Student: The target is a putative enzyme from Enterobacteriaceae: MPLQQGDTLERLGGLRVLRIDGEVFVNGEKINSPHRPALDALATHLTLRADHFGDALEDPSFLAMLAALVNSGYWFFGD

The starting binder is a nanobody: QVQLQESGGGLVQAGGSLRLSCAASGTTSGFIGMGWYRQAPGKEREFVATIISTGSTNYADSVKGRFTISRDNAKNTVYLQMNSLKPEDTAVYYCAVRRWRSLARPYWGQGTQVTVSS

In silico complex, binder last:
């Protein structure tokens, strides 16, 4: 029922994700969220699980931002 | 496609207790979080409690110390234990769930009525 050990979010291969002065840029565009550890996780890991995001999962605005990244094809759900 | 069925509502005296259940069926894998919301007549739907995939819980200030959310993963069911009920808790209680693959879009149940008499 809850997220399990196969439930991942995978970063598109070759996607340029940079951390500059504490800000995170995806393919040249700055992404904004008050959840700095969750943003850092996006920049750090090619494969993410829910626990990388922690309490950010309670924030609908953060979830909407993740959904936009998936809809853009920058991240995709693992099998 | 997720179907949510709330149960456990009813009429109870002030100071009493009720335990709500929300059973999920259909596509029940990959839940990020499950929670409870309520709507009293003439008011906006308000947050009550959530439990997310990490096990972390969060409560509205008005229910802290009185309500406890819990989860049974084997049964795809979330519970809300409501103690020390007050007339102000009278509302339709809704279960909500968010799925990993549906990130921002919650699924809602049909609601169960809780009425607390003085």
């Amino acid at each position: 029922m809850p997220l399990q050990q196969g439930d991942t979010l995978e970063r598109l291969g070759g996607l340029r994700v940079l951390r500059i002065d504490g800000e995170v840029f995806v393919n040249g565009e700055k992404i904004n969220s008050p959840h700095r550890p969750a943003l850092d996780a996006l920049a750090t890991h090619l494969t993410l699980r829910a626990d990388h995001f922690g309490d950010a999962l309670e924030d609908p605005s953060f979830l909407a931002m993740l959904a936009a990244l998936v809809n853009s094809g920058y991240w995709f759900f693992g099998d | 496609q997720v179907q949510l069925q709330e149960s456990g509502g009813g009429l109870v005296q002030a100071g009493g207790s009720l335990r709500l259940s929300c059973a999920a069926s259909g596509t029940t894998s990959g839940f990020i979080g499950m929670g409870w919301y309520r709507q009293a007549p003439g008011k906006e739907r308000e947050f009550v409690a959530t439990i997310i995939s990490t096990g972390s819980t969060n409560y509205a200030d008005s229910v802290k110390g009185r309500f406890t959310i819990s989860r049974d993963n084997a049964k795809n069911t979330v519970y809300l234990q409501m103690n020390s009920l007050k007339p102000e808790d009278t509302a339709v209680y809704y279960c909500a769930v968010r799925r990993w693959r549906s990130l921002a879009r919650p699924y809602w149940g049909q609601g169960t009525q809780v009425t607390v008499s003085s």

How does it sit on the target?

Tutor: The structures and effects on binding are all computed, so treat them as plausible estimates rather than measurements. Numbering runs sequentially along each chain, not by an antibody scheme.

The binder's CDR3 loop makes the main contacts. Its Trp100 nestles among target residues including Leu9, Ala50, Phe53 and Phe77, while its Arg101 and Leu103 also meet Phe77. CDR1 makes backbone hydrogen bonds with the target's N-terminus, and CDR2 reaches target Leu3 and Glu58.

Student: What does T28N/F31N/R101Y do? Thr28 grazes target Met1, Phe31 pairs with the backbone of Met1 and Leu3, and Arg101 lies on Phe77 while hydrogen-bonding to the Gly78 backbone.

Tutor: It is expected to hurt, and the variant has no reliable placement. Losing arginine's hydrogen bond may matter, but the mutations cannot be separated.

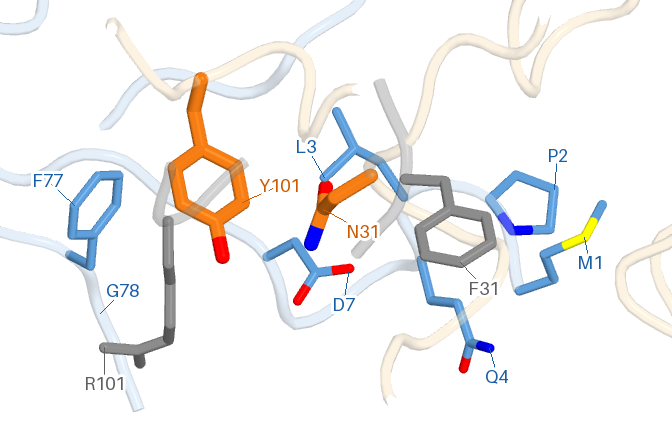
R101Y and F31N overlaid on the earlier pose near target Met1 and Phe77, with old side chains gray, new ones orange and target residues blue. Here and below, any dashes link polar atoms that lie close in one sampled model; the description keeps to bonds found in a majority of the models.

Student: And I52Y? Binder Ile52 rests against target Glu58.

Tutor: Binding is predicted to weaken. No clear pose emerges to explain why, though the larger ring may fit poorly in this version of the interface.

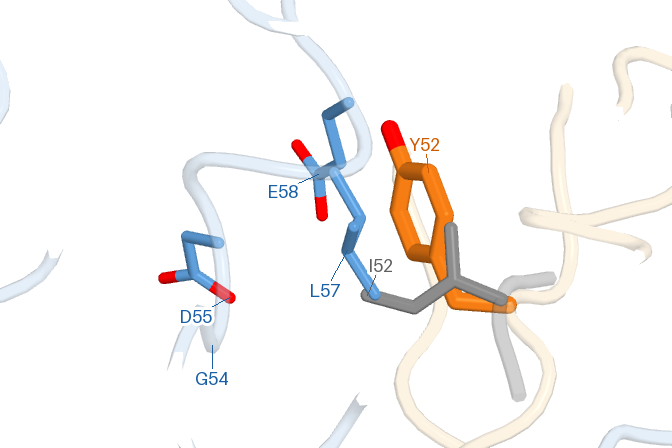
I52Y overlaid near target Asp55 and Glu58.

Student: What about T28V/S53H/R101F? Thr28 brushes target Met1, Ser53 touches Leu3, and Arg101 meets Phe77 and Gly78.

Tutor: This variant is predicted to bind worse, and its position is uncertain. An aromatic ring again replaces binder Arg101, which is suggestive but not conclusive.

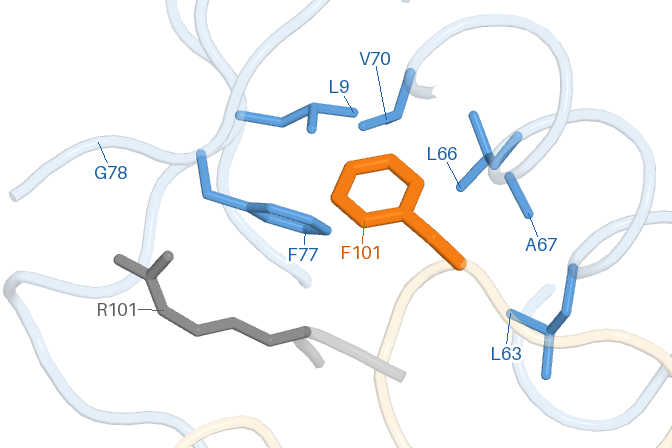
R101F overlaid near target Phe77 and Gly78.

Student: Binder Leu103 touches target Leu66, Ala67 and Phe77. How does L103F fare?

Tutor: It is predicted to strengthen binding and becomes the working design. Phe103 keeps those contacts and adds target Leu63 and Val70, probably because a ring covers more of this hydrophobic helix face. Binder Trp100 gains a hydrogen bond to the target's Asp7 backbone and Arg101 a salt bridge to Asp79, while Phe31 loses its bond to Leu3.

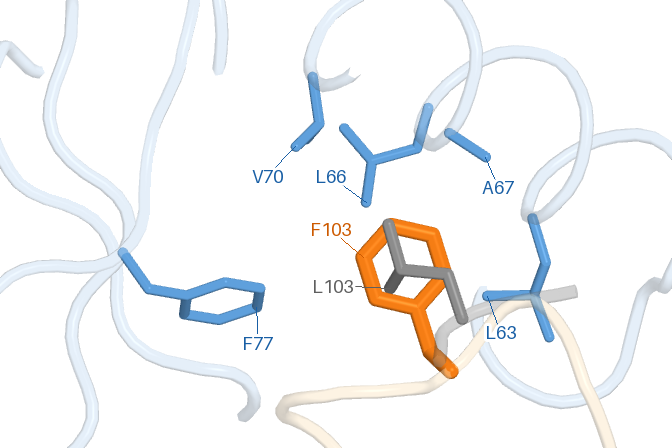
L103F among target Leu63, Leu66, Ala67, Val70 and Phe77.

Student: And F31I/I52L/W100F? Phe31 touches target Met1, Ile52 touches Glu58, and Trp100 occupies the pocket around Leu9 and Phe53.

Tutor: Predicted binding is worse, with no dependable pose, so I cannot single out a cause.

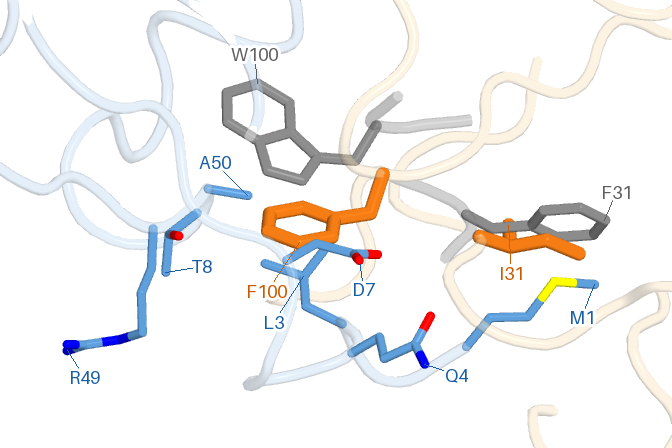
W100F and F31I overlaid near target Met1, Asp7 and Ala50.

Student: What of T28Y/G30T/S53W? Thr28 now has no stable contact, Gly30 grazes target Gln4, and Ser53 rests on Leu3.

Tutor: Together they are expected to help, and all are carried forward. Binder Trp53 lies across target Ala50, Asp51 and Leu57, Thr30 skims Met1 and Pro2, and Tyr28 has no lasting partner. Binder Trp100 also reaches Leu57, though Arg101 loses its salt bridge. The broad new indole looks the likeliest contributor, but its effect is not isolated.

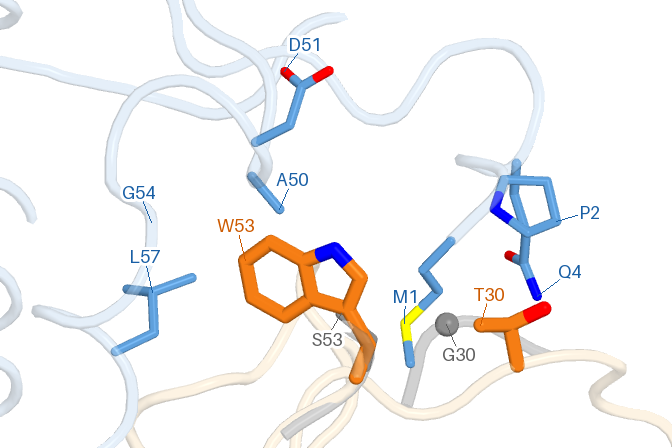
S53W and G30T near target Met1, Pro2, Ala50, Asp51 and Leu57.

Student: How about F31I/I52Y? Phe31 now only brushes target Met1, and Ile52 contacts Asp55 and Glu58.

Tutor: This variant is predicted to bind better and becomes the working design. The pose shifts: binder Tyr52 lies against target Glu58, binder Thr54 gains a hydrogen bond to that glutamate, and Ile31 has no regular contact. Since I52Y alone is expected to hurt the starting design, its value seems to depend on the surrounding residues.

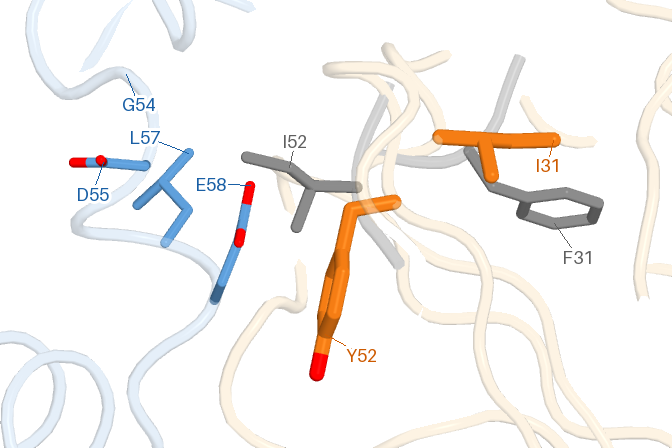
I52Y and F31I, with target Asp55, Leu57 and Glu58.

Student: And G33E/T54S/W100F? Gly33 has no stable contact, Thr54 bonds to target Glu58, and Trp100 fills its pocket while bonding to Asp7.

Tutor: Binding is predicted to weaken greatly. Ser54 keeps its hydrogen bond and Glu33 finds no partner, while Phe100 loses the bond to target Asp7 and contact with Leu9 and Leu66. Binder Trp53, Ser56 and Arg98 lose contacts too, suggesting a wider disturbance.

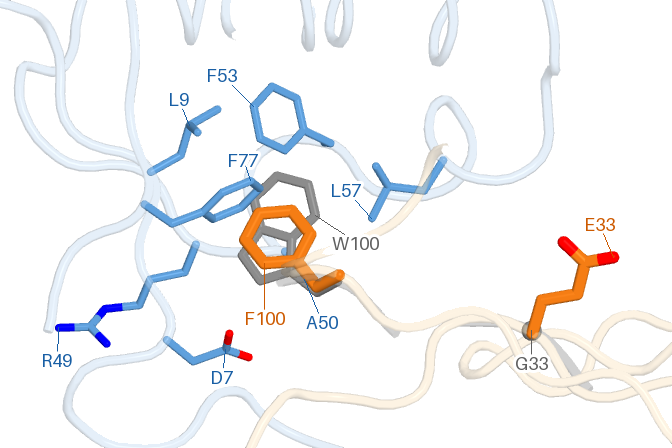
W100F and G33E, with target Asp7, Leu9, Phe53 and Phe77.

Student: What about R99T/W100F/S102A? Trp100 sits in that same pocket, and neither Arg99 nor Ser102 steadily touches the target.

Tutor: That combination is expected to help, and it is kept. Phe100 cannot donate the indole's hydrogen bond, but here it retains target Leu9 and adds Thr8. Binder Thr30 gains contact with target Ala50 and Thr54 settles against Glu58, while Arg98 leaves Leu63. Thr99 and Ala102 have no regular partners, so they may act through loop shape. Phenylalanine apparently suits the pocket in some sequence contexts.

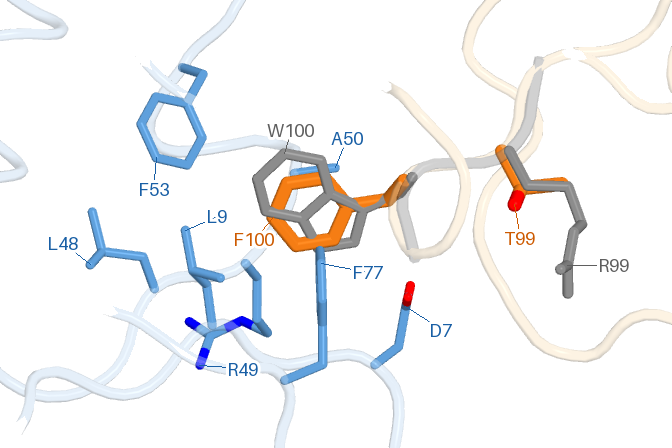
W100F and R99T, with target Leu9, Ala50, Phe53 and Phe77.

Student: And Y52T/F100W/F103L? Those residues meet the target's Glu58, pocket and hydrophobic helix face, respectively.

Tutor: The variant is predicted to bind far worse and cannot be placed reliably. Undoing L103F plausibly contributes, although the other mutations may as well.

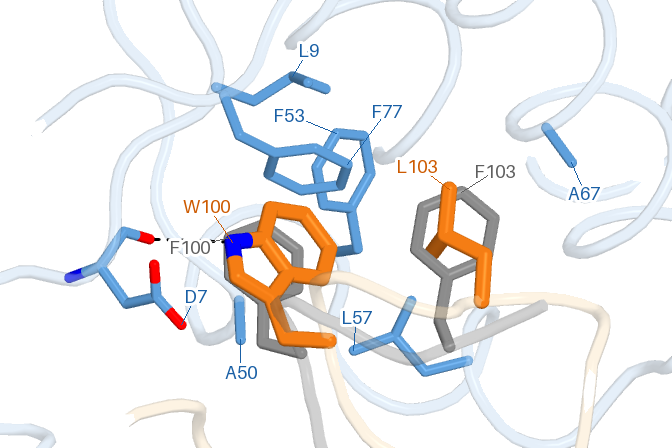
F100W and F103L overlaid near target Leu9, Phe53, Ala67 and Phe77.

Student: How does Y28I/I32L/Y52L do? Tyr28 grazes target Asp7, Ile32 touches Leu57, and Tyr52 touches Glu58.

Tutor: It is expected to hurt a great deal. Yet both leucines keep the old partners, and Ile28 brushes target Gln4. Binder Thr30 loses target Ala50, but the contacts hardly explain so large a drop.

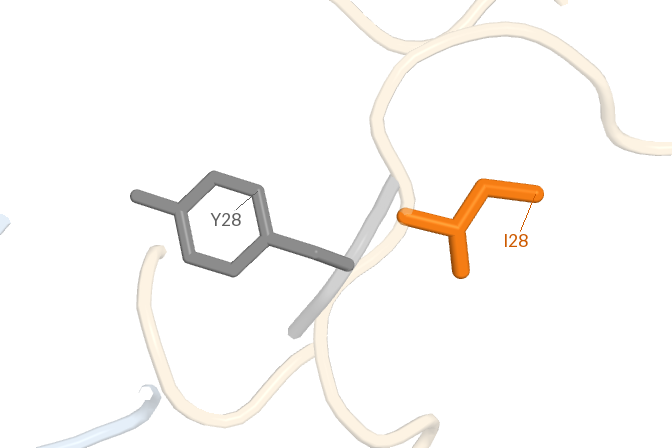
Y28I, with the old binder overlaid on the new pose.

Student: Binder Arg105 has no stable target contact. What happens with R105G?

Tutor: Predicted binding weakens sharply, and no convincing pose remains. Contacts offer no explanation; glycine may make CDR3 too flexible.

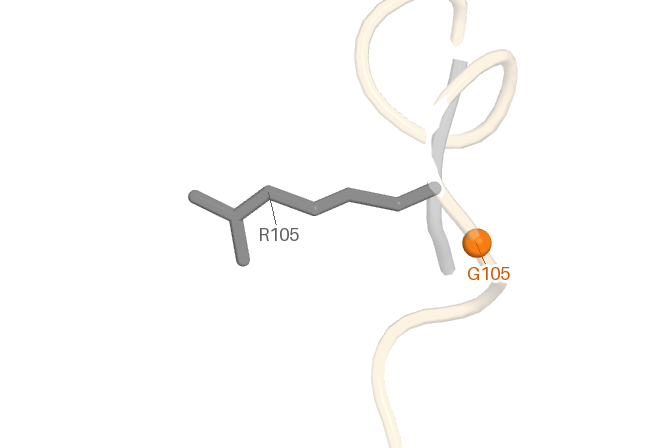
R105G overlaid on the earlier pose.

Student: And Y28F/R101F? Tyr28 skims target Asp7, while Arg101 lies on Phe77 and bonds to the backbone of Gly6 and Gly78.

Tutor: Much worse binding is predicted, with an uncertain placement. Phenylalanine's side chain cannot make arginine's hydrogen bonds, a plausible cause, though Y28F is not ruled out.

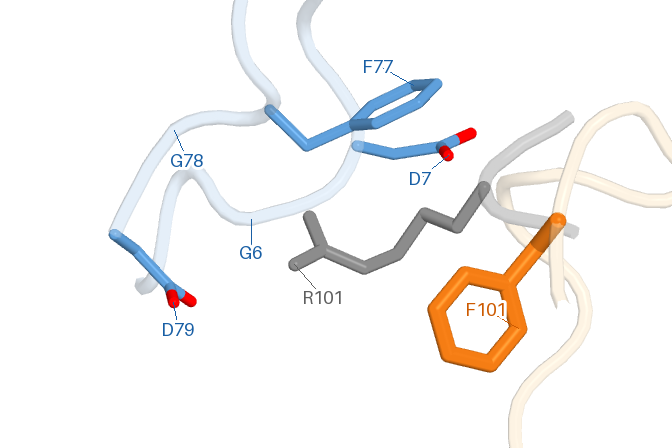
R101F overlaid near target Gly6, Phe77 and Gly78.

Student: What about W53M/F100M/R101T? Trp53 covers target Ala50, Asp51, Gly54 and Leu57, Phe100 fills the pocket, and Arg101 makes those backbone bonds.

Tutor: These are expected to hurt badly, leaving no trustworthy pose. Removing two rings and the arginine together probably strips away too much of the interface.

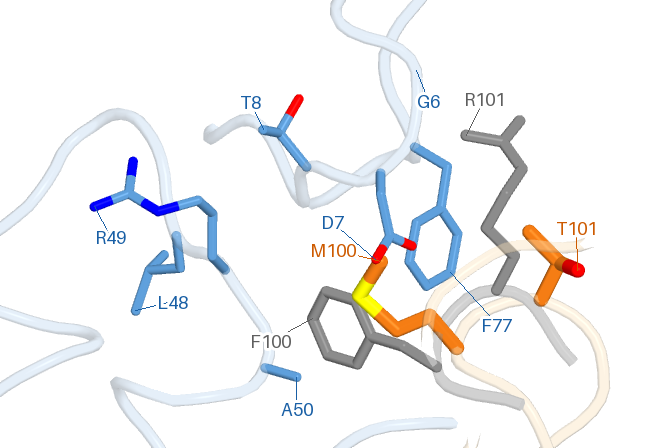
F100M and R101T overlaid near target Gly6, Asp7, Ala50 and Phe77.

Student: And G33E alone? Binder Gly33 still has no regular target partner.

Tutor: It is predicted to weaken binding severely, and the pose is unresolved. Perhaps this position lacks room for a side chain or tolerates charge poorly. That could also account for the result with G33E/T54S/W100F.

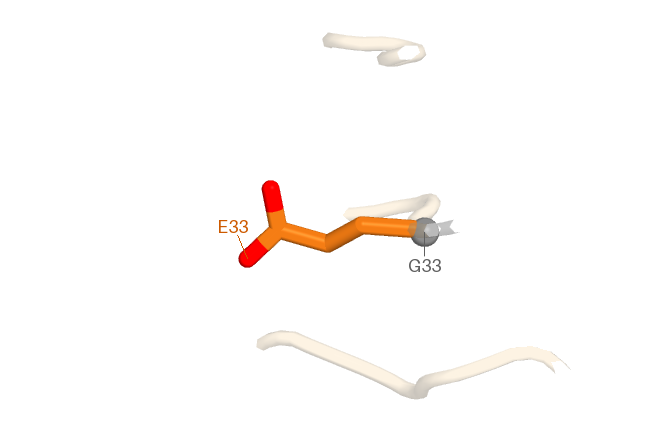
G33E overlaid on the earlier pose.

Student: How about F103M? Phe103 spans target Leu63, Leu66, Ala67, Val70 and Phe77.

Tutor: This variant is predicted to bind worse. Met103 keeps all but Val70, and binder Phe100 loses target Thr8. A flexible chain seems to cover this patch less fully than a ring.

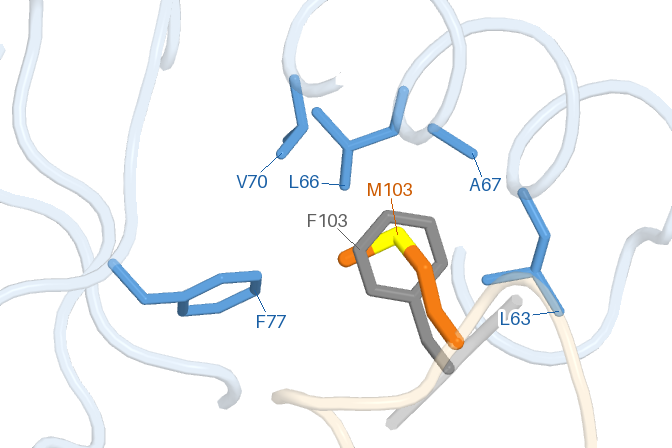
F103M beside target Leu63, Val70 and Phe77.

Student: And S29Y/W53F/F103L? Ser29 hydrogen-bonds to target Asp7, Trp53 covers the patch around Ala50, and Phe103 spans the helix face.

Tutor: They are expected to hurt. Tyr29 touches target Asp7 without the hydrogen bond, binder Phe53 misses Asp51, and Leu103 misses Leu63 and Val70. Binder Arg101 trades its Gly78 bond for a salt bridge to Asp79, and Thr54 shifts its packing from target Glu58 to Gly54. Reduced coverage by the smaller side chains may be responsible.

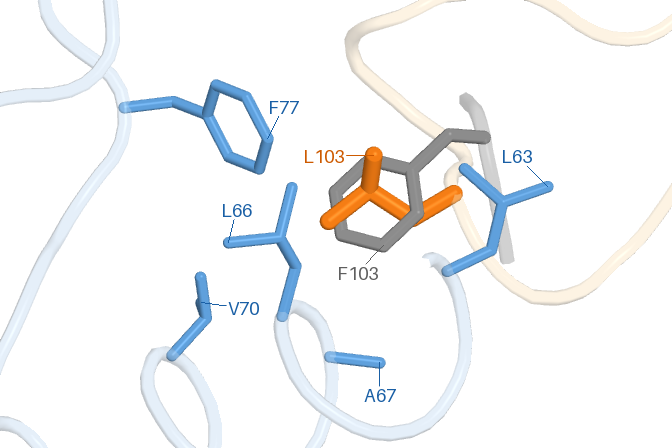
F103L beside target Leu63, Leu66, Ala67, Val70 and Phe77.

Student: Which design comes out best overall?

Tutor: The one carrying T28Y/G30T/F31I/I52Y/S53W/R99T/W100F/S102A/L103F. It is predicted to bind far better than the start, with a confidently modelled interface. Its sequence is: QVQLQESGGGLVQAGGSLRLSCAASGTYSTIIGMGWYRQAPGKEREFVATIYWTGSTNYADSVKGRFTISRDNAKNTVYLQMNSLKPEDTAVYYCAVRTFRAFARPYWGQGTQVTVSS

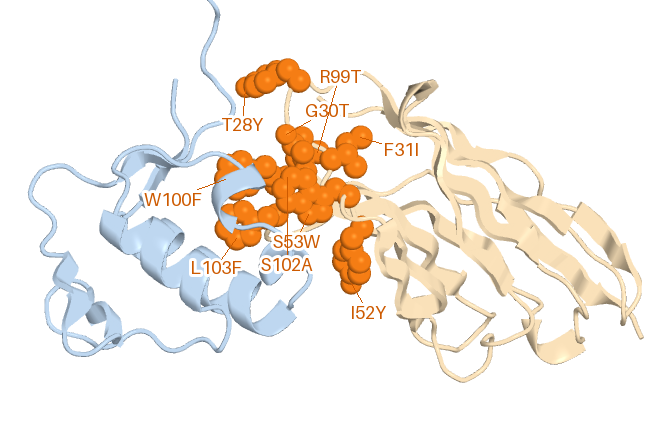
The final complex, with the target pale blue, the binder pale orange and side chains that differ from the start as orange spheres.

Student: So what does this target want from a binder?

Tutor: The predictions favor aromatic rings on its hydrophobic surfaces. Binder Phe103, on the helix face from target Leu63 to Val70, has the clearest support, outperforming both leucine and methionine. Binder Phe100 fills the pocket lined by target Leu9, Phe53 and Phe77, and binder Trp53 covers Ala50 and Leu57, though both arrive alongside other mutations.

Around that core, the predictions favor hydrogen-bond donors: binder Arg101 for the target's Gly6 and Gly78 backbone, Ser29 and Thr30 for target Asp7, and Thr54 and Ser56 for target Glu58, with binder Tyr52 resting against it.

They disfavor glutamate at binder position 33 and glycine at 105, and every variant that replaces Arg101 fares worse, although none changes it alone. A residue with no steady target contact is not necessarily free to change.